Biochemist: The target is 4-hydroxybenzoyl-CoA thioesterase, with this sequence: MHADVIIEIPFHDVDTMNVVWHGHYLKYFEIARCKLLDQFHYNYMQMKESGYAWPVIESHVRYAYGIEFEQKIRVRAILKEWENRLKIDYLIFDAESGKRLTKGYTTQVAVDIEAREMCFQSPQVLFDRLNAWSEFQPKRNA

The starting minibinder is: MPDFELLDEYIYEKRGKRYYVEFYRDDDNNIWAFVEDLDDGSSSMFFELHYVTLDEALMIVELML

Predicted structure:
């Protein structure tokens, strides 16, 4: 249950030391997350249409190696949790060598916009979209 | 840094904790929130909110804190 995206690091993402500014890692995660959400037809526009915002309430980035100008990276977003919050793990690889460069995660929670409430349990619309997704494999005895 | 336009900033206090909150708009008209815990200077959050108004963004951030 994952999605991949290839990103070529543009000049604007690097500082004068030719290294990617650390905040751009969260943007790279977001690009891959959007690809994952598209696979089960629940992207941010569809989330808003269903009456929910999905703020990121926690993020974590651990990088072993820096990312440089003109480097191609492969960012993988992996669906991990969905029942009470949406937890997504991320891996960043060098697209040419396959070397793992970065790992991290984000956690999102549904906010009912009209009710002005943070949801304890994820809304039914998320479960309906996941259950319709052919790649969705929850851990359950058959 | 991406090009951000500062929309609002304020101090928010809840349950004896104080937070510095900033809202920005990016080039794609999305709102970003920066939140710093003023009692723990090493703790901060910076994240994007899609398809929300500023009033909705304020409500969401205060629900998170």
């Amino acid at each position: 249950m994952h999605a991949d995206v290839i990103i070529e690091i543009p000049f604007h993402d690097v500082d004068t030391m030719n290294v990617v500014w650390h905040g751009h890692y969260l943007k790279y995660f977001e690009i891959a997350r959007c690809k994952l959400l598209d696979q089960f037809h629940y992207n941010y526009m569809q989330m808003k249409e269903s009456g929910y915002a999905w703020p990121v309430i926690e993020s974590h980035v651990r990088y072993a190696y820096g990312i440089e100008f003109e480097q191609k990276i492969r960012v993988r977003a992996i669906l991990k949790e969905w029942e009470n919050r949406l937890k997504i793990d991320y891996l960043i690889f060098d697209a040419e060598s396959g070397k793992r460069l970065t790992k991290g995660y984000t956690t999102q929670v549904a906010v009912d916009i009209e009710a002005r409430e943070m949801c304890f349990q994820s809304p039914q619309v998320l479960f309906d979209r996941l259950n319709a997704w052919s790649e969705f494999q929850p851990k359950r005895n058959a | 840094m991406p090009d951000f336009e500062l929309l609002d900033e304020y101090i928010y206090e809840k349950r004896g904790k104080r937070y510095y909150v900033e809202f920005y708009r990016d080039d794609d008209n999305n709102i970003w929130a920066f939140v710093e815990d003023l009692d723990d200077g090493s703790s901060s959050m910076f994240f994007e909110l899609h398809y929300v108004t500023l009033d909705e963004a304020l409500m969401i951030v205060e629900l998170m804190l």

Structural biologist: All structures and outcomes here are computed predictions, and none has been confirmed by experiment.

Biochemist: The first trial changes binder tyrosine 51 to glutamine and methionine 59 to glutamine. What happens?

Structural biologist: The variant is expected to be a weaker binder, so the starting design remains the parent sequence. Tyr51, in a loop, lies against the target's Tyr44, Met45 and Lys48, with a backbone hydrogen bond to that lysine, while helical Met59 meets target Arg116. With both glutamines, the binder cannot be placed reliably. Losing nonpolar surface may be the cause, but neither replacement can be blamed alone.

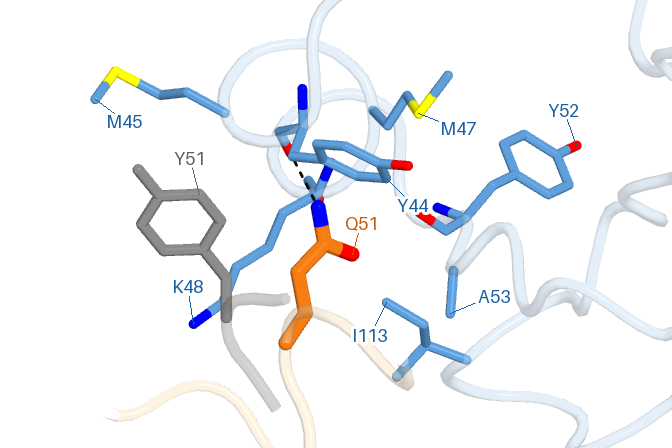
Binder tyrosine 51 to glutamine near target Tyr44, Met45 and Lys48, with the old side chain gray, the new one orange and target residues blue. Here and below, any dashes link polar atoms that lie close in one sampled model; the text follows the consensus of the predictions, so the two can differ.

Biochemist: What about proline 2 to tyrosine, in the binder's opening loop?

Structural biologist: Predicted binding is about the same, and the parent sequence stays. Proline touches the target's Trp21 and His24, whereas tyrosine rests on target Lys27, apparently an even trade.

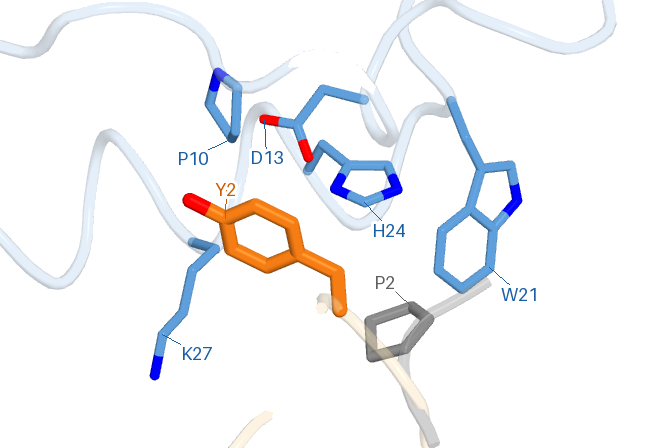
Binder proline 2 to tyrosine, with target Trp21, His24 and Lys27.

Biochemist: And leucine 63 to glutamine, in the binder's helix?

Structural biologist: A weaker binder is expected, so leucine stays. It lies along the target's Arg116 and Glu117, and the variant has no dependable modelled arrangement to compare. Even charged residues have nonpolar carbons in their side chains, which may suit leucine better than a polar amide.

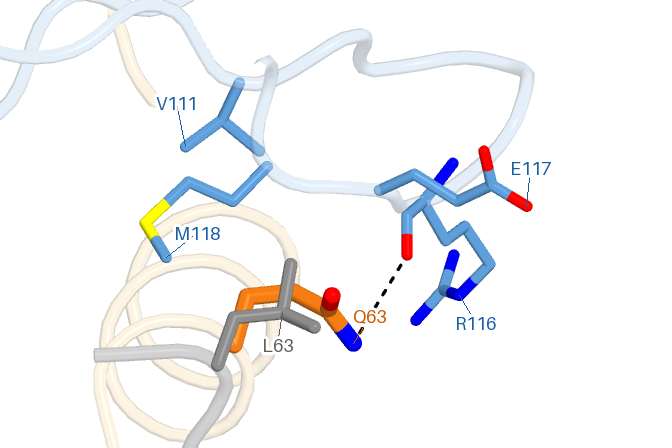
Binder leucine 63 to glutamine, with target Val111, Arg116, Glu117 and Met118.

Biochemist: How does leucine 49 to tyrosine fare, on the binder's fourth strand?

Structural biologist: It is expected to bind about as well as the parent sequence and is not kept. Either side chain sits against target Pro55. Elsewhere, the gains include a backbone hydrogen bond between binder Glu48 and target Val56, while the binder's helix loses contacts with target Ala53 and Pro55. These shifts may cancel.

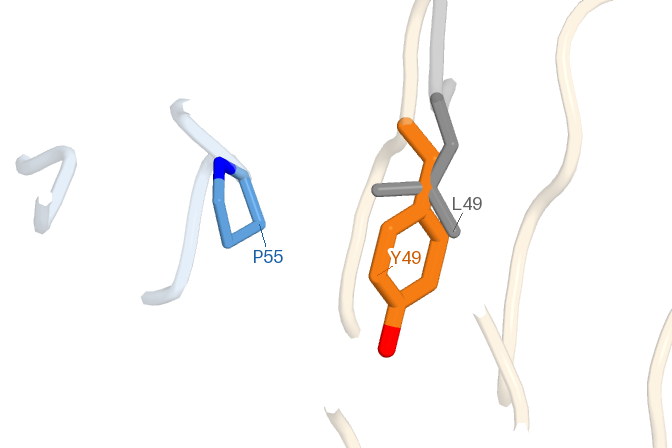
Binder leucine 49 to tyrosine, beside target Pro55.

Biochemist: What comes of methionine 59 to tryptophan, in the binder's helix?

Structural biologist: This is expected to be a much stronger binder, and it becomes the parent sequence. Methionine reaches only the target's Arg116, while tryptophan also covers its Val111 and Ile113. The broad indole ring probably buries that nonpolar patch while lying along the arginine. The fourth strand adjusts too: binder Phe47 meets target Ile57, and binder Glu48 pairs its backbone with target Val56, although some other helix contacts are lost.

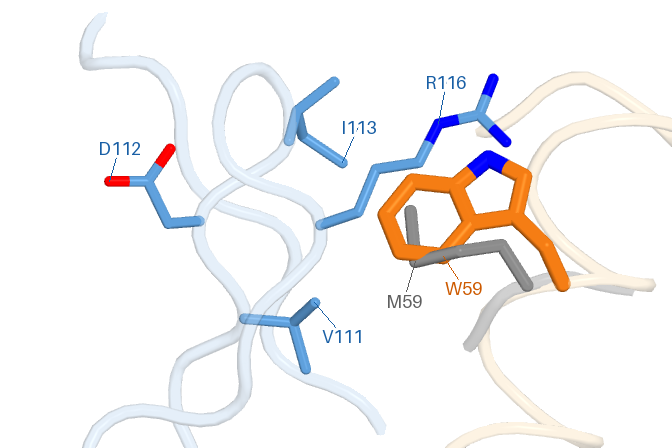
Binder methionine 59 to tryptophan, with target Val111, Ile113 and Arg116.

Biochemist: The next trial combines binder phenylalanine 47 to tryptophan with methionine 64 to leucine. What is the result?

Structural biologist: The pair is expected to make a stronger binder, and both replacements enter the parent sequence. On the fourth strand, Trp47 keeps phenylalanine's contact with target Ile57. In the helix, Leu64 retains methionine's partners, target Val109 and Met118, and adds target Pro55 and Val111. Branched leucine may fit this hydrophobic cluster more snugly, though the credit cannot be divided between the replacements.

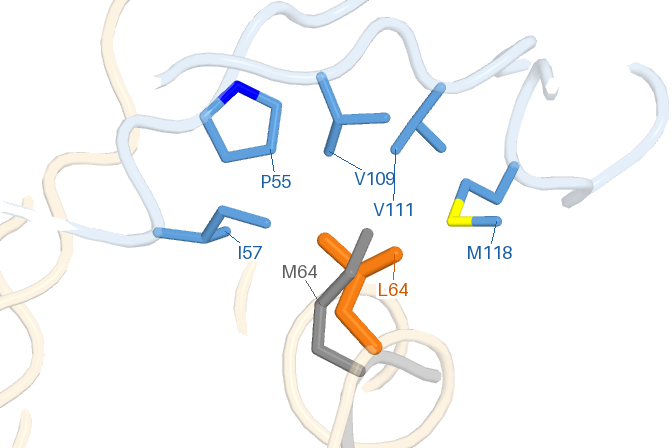
Binder methionine 64 to leucine, among target Pro55, Val109, Val111 and Met118.

Biochemist: What about binder phenylalanine 46 to methionine with histidine 50 to valine?

Structural biologist: Expected binding is essentially unchanged, so neither is adopted. Either residue at strand position 46 touches target Leu26. In the following loop, valine keeps histidine's contact with target Tyr44 but gives up its packing and hydrogen bond with target Glu30. That bond seems dispensable, unless other changes compensate.

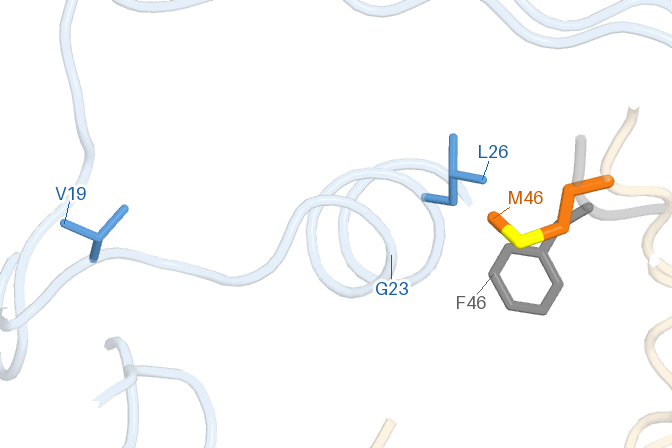
Binder phenylalanine 46 to methionine, with target Val19, Gly23 and Leu26.

Biochemist: And binder asparagine 30 to phenylalanine with valine 52 to phenylalanine?

Structural biologist: That design is expected to be a weaker binder and is set aside. On the third strand, Phe30 presses on target Glu30, which asparagine only grazes. Loop residue Val52 brushes the target's Lys48 and Ala53, whereas phenylalanine engages both, plus target Ile113. However, binder Leu49 leaves target Pro55, and binder His50 loses its hydrogen bond to target Glu30. The added bulk may unsettle its neighbours.

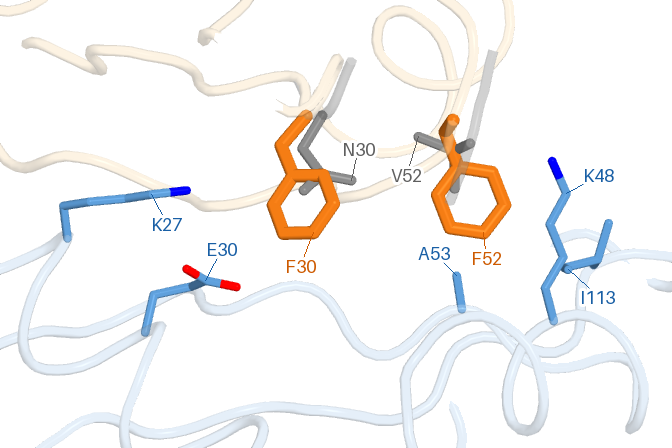
Binder asparagine 30 to phenylalanine and valine 52 to phenylalanine, with target Glu30, Lys48, Ala53 and Ile113.

Biochemist: What does glutamate 48 to aspartate do on the binder's fourth strand?

Structural biologist: The prediction is a weaker binder, so glutamate stays. Both acids form a salt bridge with target Arg33, and both touch target Val56 and hydrogen bond to its backbone. Aspartate even avoids a close approach to the like-charged target Glu30. The contacts do not explain the loss.

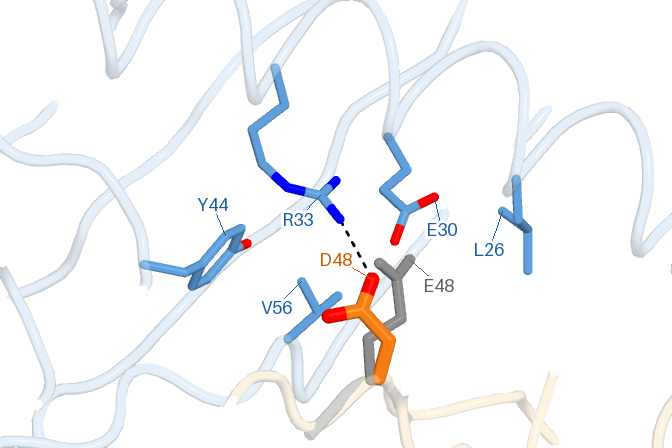
Binder glutamate 48 to aspartate, with target Glu30, Arg33 and Val56.

Biochemist: How about binder valine 21 to isoleucine together with valine 52 to phenylalanine?

Structural biologist: A weaker binder is expected, and the parent sequence stands. Position 21, on the second strand, has no lasting contact with the target in either form. Phe52 again settles against target Lys48, Ala53 and Ile113, while binder Tyr51 loses its packing on that lysine, perhaps through crowding.

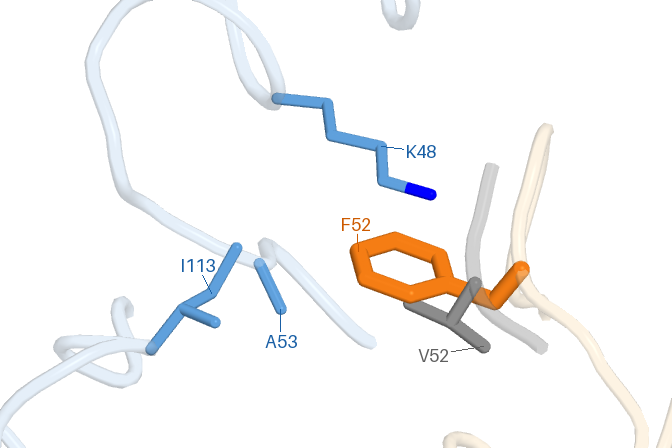
Binder valine 52 to phenylalanine, near target Lys48, Ala53 and Ile113.

Biochemist: What follows from changing binder histidine 50 to arginine?

Structural biologist: It is expected to be a weaker binder, so histidine remains. Arginine keeps this loop against the target's Glu30 and Tyr44 and turns the hydrogen bond with Glu30 into a salt bridge. Since the valine variant holds its ground with neither bond, the cost may lie in confining and desolvating a long, charged side chain.

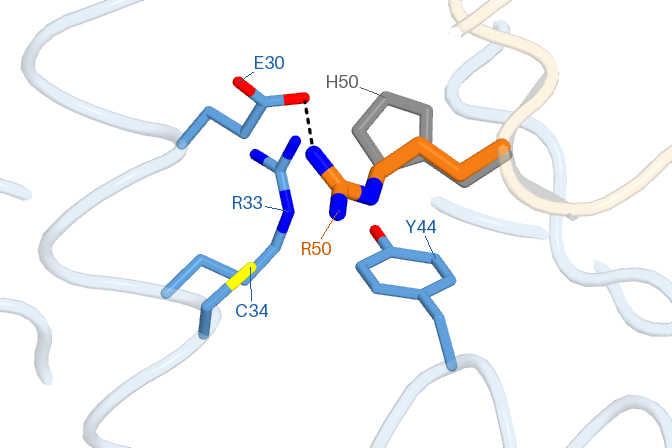
Binder histidine 50 to arginine, with target Glu30, Arg33 and Tyr44.

Biochemist: And binder methionine 1 to arginine with isoleucine 60 to alanine?

Structural biologist: Together they are expected to give a weaker binder, and both are dropped. Met1, at the chain's tip, touches target Val20, and helical Ile60 touches target Val111. Neither new residue holds a steady contact. Lost hydrophobic packing is a plausible cause, but this trial cannot say which site matters more.

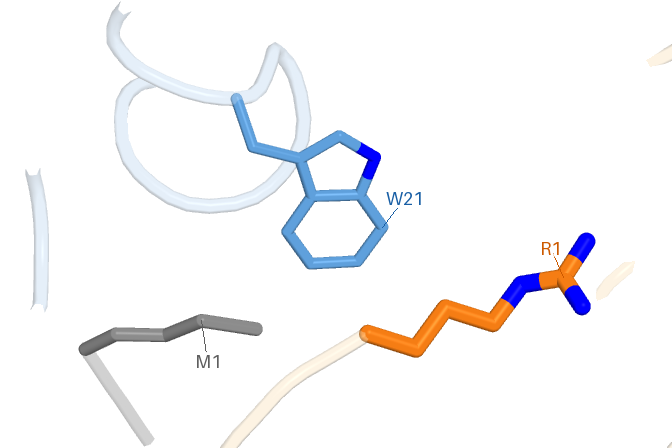
Binder methionine 1 to arginine near target Trp21, with the old binder laid onto the new pose.

Biochemist: What does binder valine 52 to phenylalanine do alone?

Structural biologist: Alone, it is expected to yield a weaker binder, so valine stays. The ring again replaces a glancing touch with packing against target Lys48, Ala53 and Ile113, while binder Leu49 loses target Pro55. Every design with Phe52 gives up a nearby contact, suggesting that the ring fits only at its neighbours' expense. It could account for both earlier paired results.

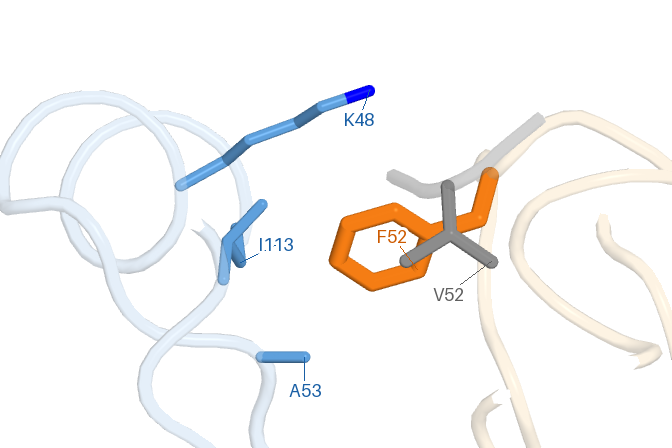
Binder valine 52 to phenylalanine, with target Lys48, Ala53 and Ile113.

Biochemist: What about aspartate 27 to glutamate and aspartate 28 to asparagine, in a binder loop?

Structural biologist: No real change in binding is expected, and the parent sequence is retained. The salt bridge to target Lys27 passes from Asp28 to Glu27, at a position that previously had no stable contact, while Asn28 only skims the lysine. An acid at either position seems to serve.

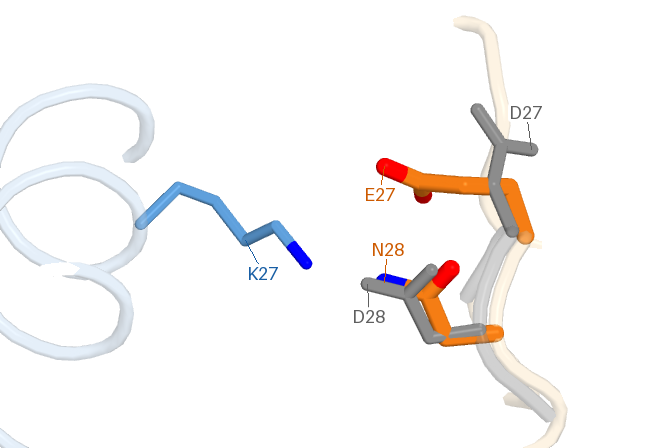
Binder aspartate 27 to glutamate and aspartate 28 to asparagine, beside target Lys27.

Biochemist: How does binder tryptophan 59 to asparagine fare?

Structural biologist: A much weaker binder is expected, so tryptophan stays. Asparagine hydrogen bonds to target Arg116 but gives up the ring's packing on that residue and on target Val111 and Ile113. This supports the inference that broad nonpolar coverage is what counts at this helix position.

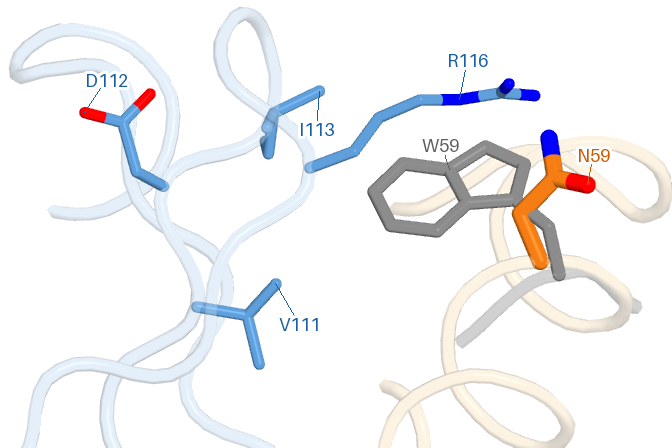
Binder tryptophan 59 to asparagine, with target Val111, Ile113 and Arg116.

Biochemist: And glutamate 56 to lysine with isoleucine 60 to leucine, both in the binder's helix?

Structural biologist: The combination is expected to be a weaker binder and is not carried forward. Glu56 forms a salt bridge with target Lys48, whereas Lys56 merely grazes target Ile113. Leu60 keeps target Val111 and adds target Ala53, but binder Tyr51 loses its backbone hydrogen bond to target Lys48. A positive charge near that lysine may disturb the region, though the leucine could also contribute.

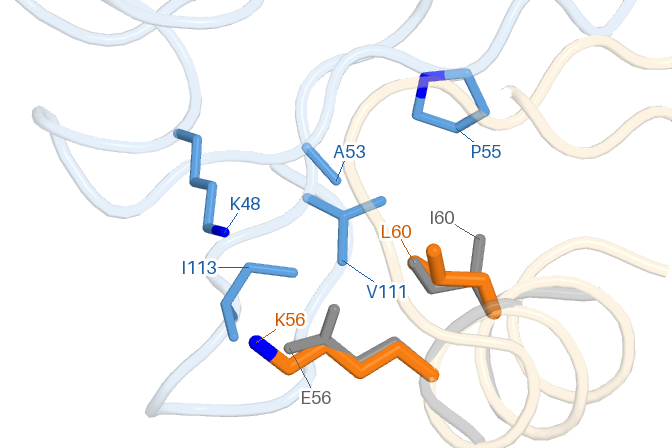
Binder glutamate 56 to lysine and isoleucine 60 to leucine, with target Lys48, Ala53, Val111 and Ile113.

Biochemist: What happens with binder glutamate 56 to methionine?

Structural biologist: It is expected to be a comparable binder, leaving the parent sequence as it is. The salt bridge to target Lys48 gives way to packing against target Ile113, so a nonpolar contact can apparently stand in for the charge pair.

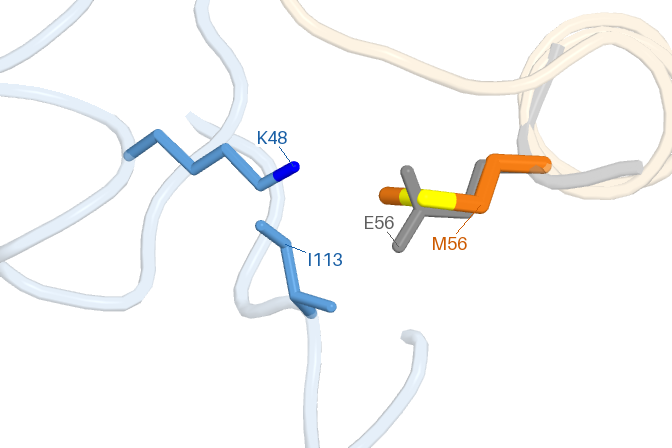
Binder glutamate 56 to methionine, with target Lys48 and Ile113.

Biochemist: And aspartate 37 to asparagine, on the binder's third strand?

Structural biologist: Predicted binding stays about level, and the replacement is not kept. Neither residue makes sustained contact with the target, which probably explains why removing the charge matters little.

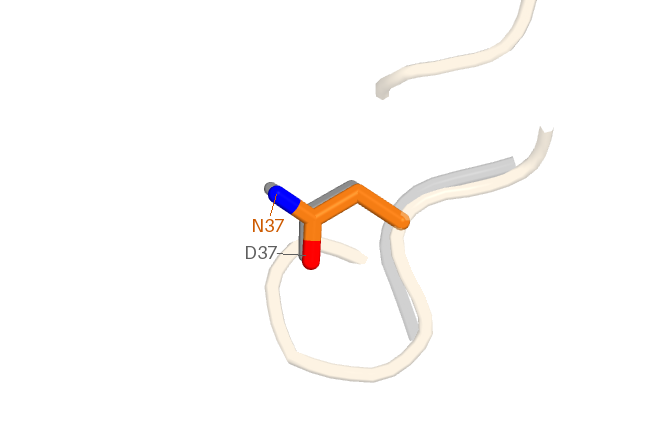
Binder aspartate 37 to asparagine, with no target residue close enough to be drawn.

Biochemist: Which design comes out best overall?

Structural biologist: The one carrying methionine 59 to tryptophan, phenylalanine 47 to tryptophan and methionine 64 to leucine. It is expected to be a much stronger binder than the starting design, and its interface is modelled with confidence.

Its sequence is: MPDFELLDEYIYEKRGKRYYVEFYRDDDNNIWAFVEDLDDGSSSMFWELHYVTLDEALWIVELLL

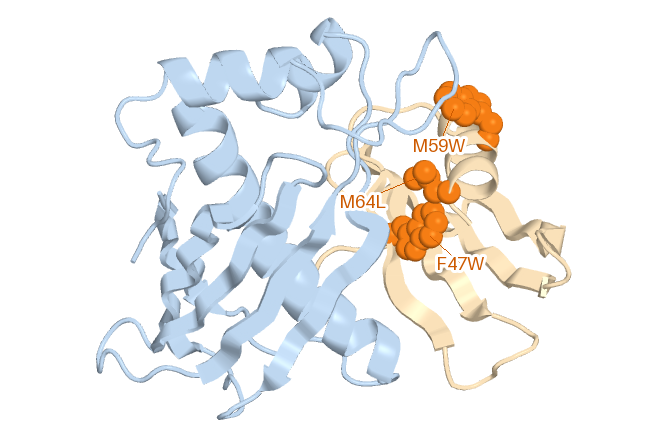
The whole final complex, with the target pale blue, the binder pale orange and the side chains that differ from the start as orange spheres.

Biochemist: So what does this target want from a binder?

Structural biologist: Above all, the predictions favor a large aromatic side chain at binder position 59, covering target Val111, Ile113 and Arg116. Beside it, they favor aliphatic residues at 60, 63 and 64, with Leu64 reaching target Pro55, Val109 and Met118, though the evidence for 60 and 64 comes from paired replacements.

Along the binder's fourth strand and following loop, the favored design has an aromatic residue at 47 against target Ile57, glutamate at 48 for target Arg33 and Val56, and tyrosine at 51 against target Tyr44, Met45 and Lys48. There is latitude at binder position 49, which takes leucine or tyrosine, at 56, which takes glutamate or methionine, and in which loop acid meets target Lys27.

In the binder, the predictions argue against polar amides at 59 and 63, aspartate at 48, arginine at 50, phenylalanine at 52 and, less certainly, lysine at 56. They favor covering the target's nonpolar patch with the helix while leaving the neighbouring strand and loop uncrowded.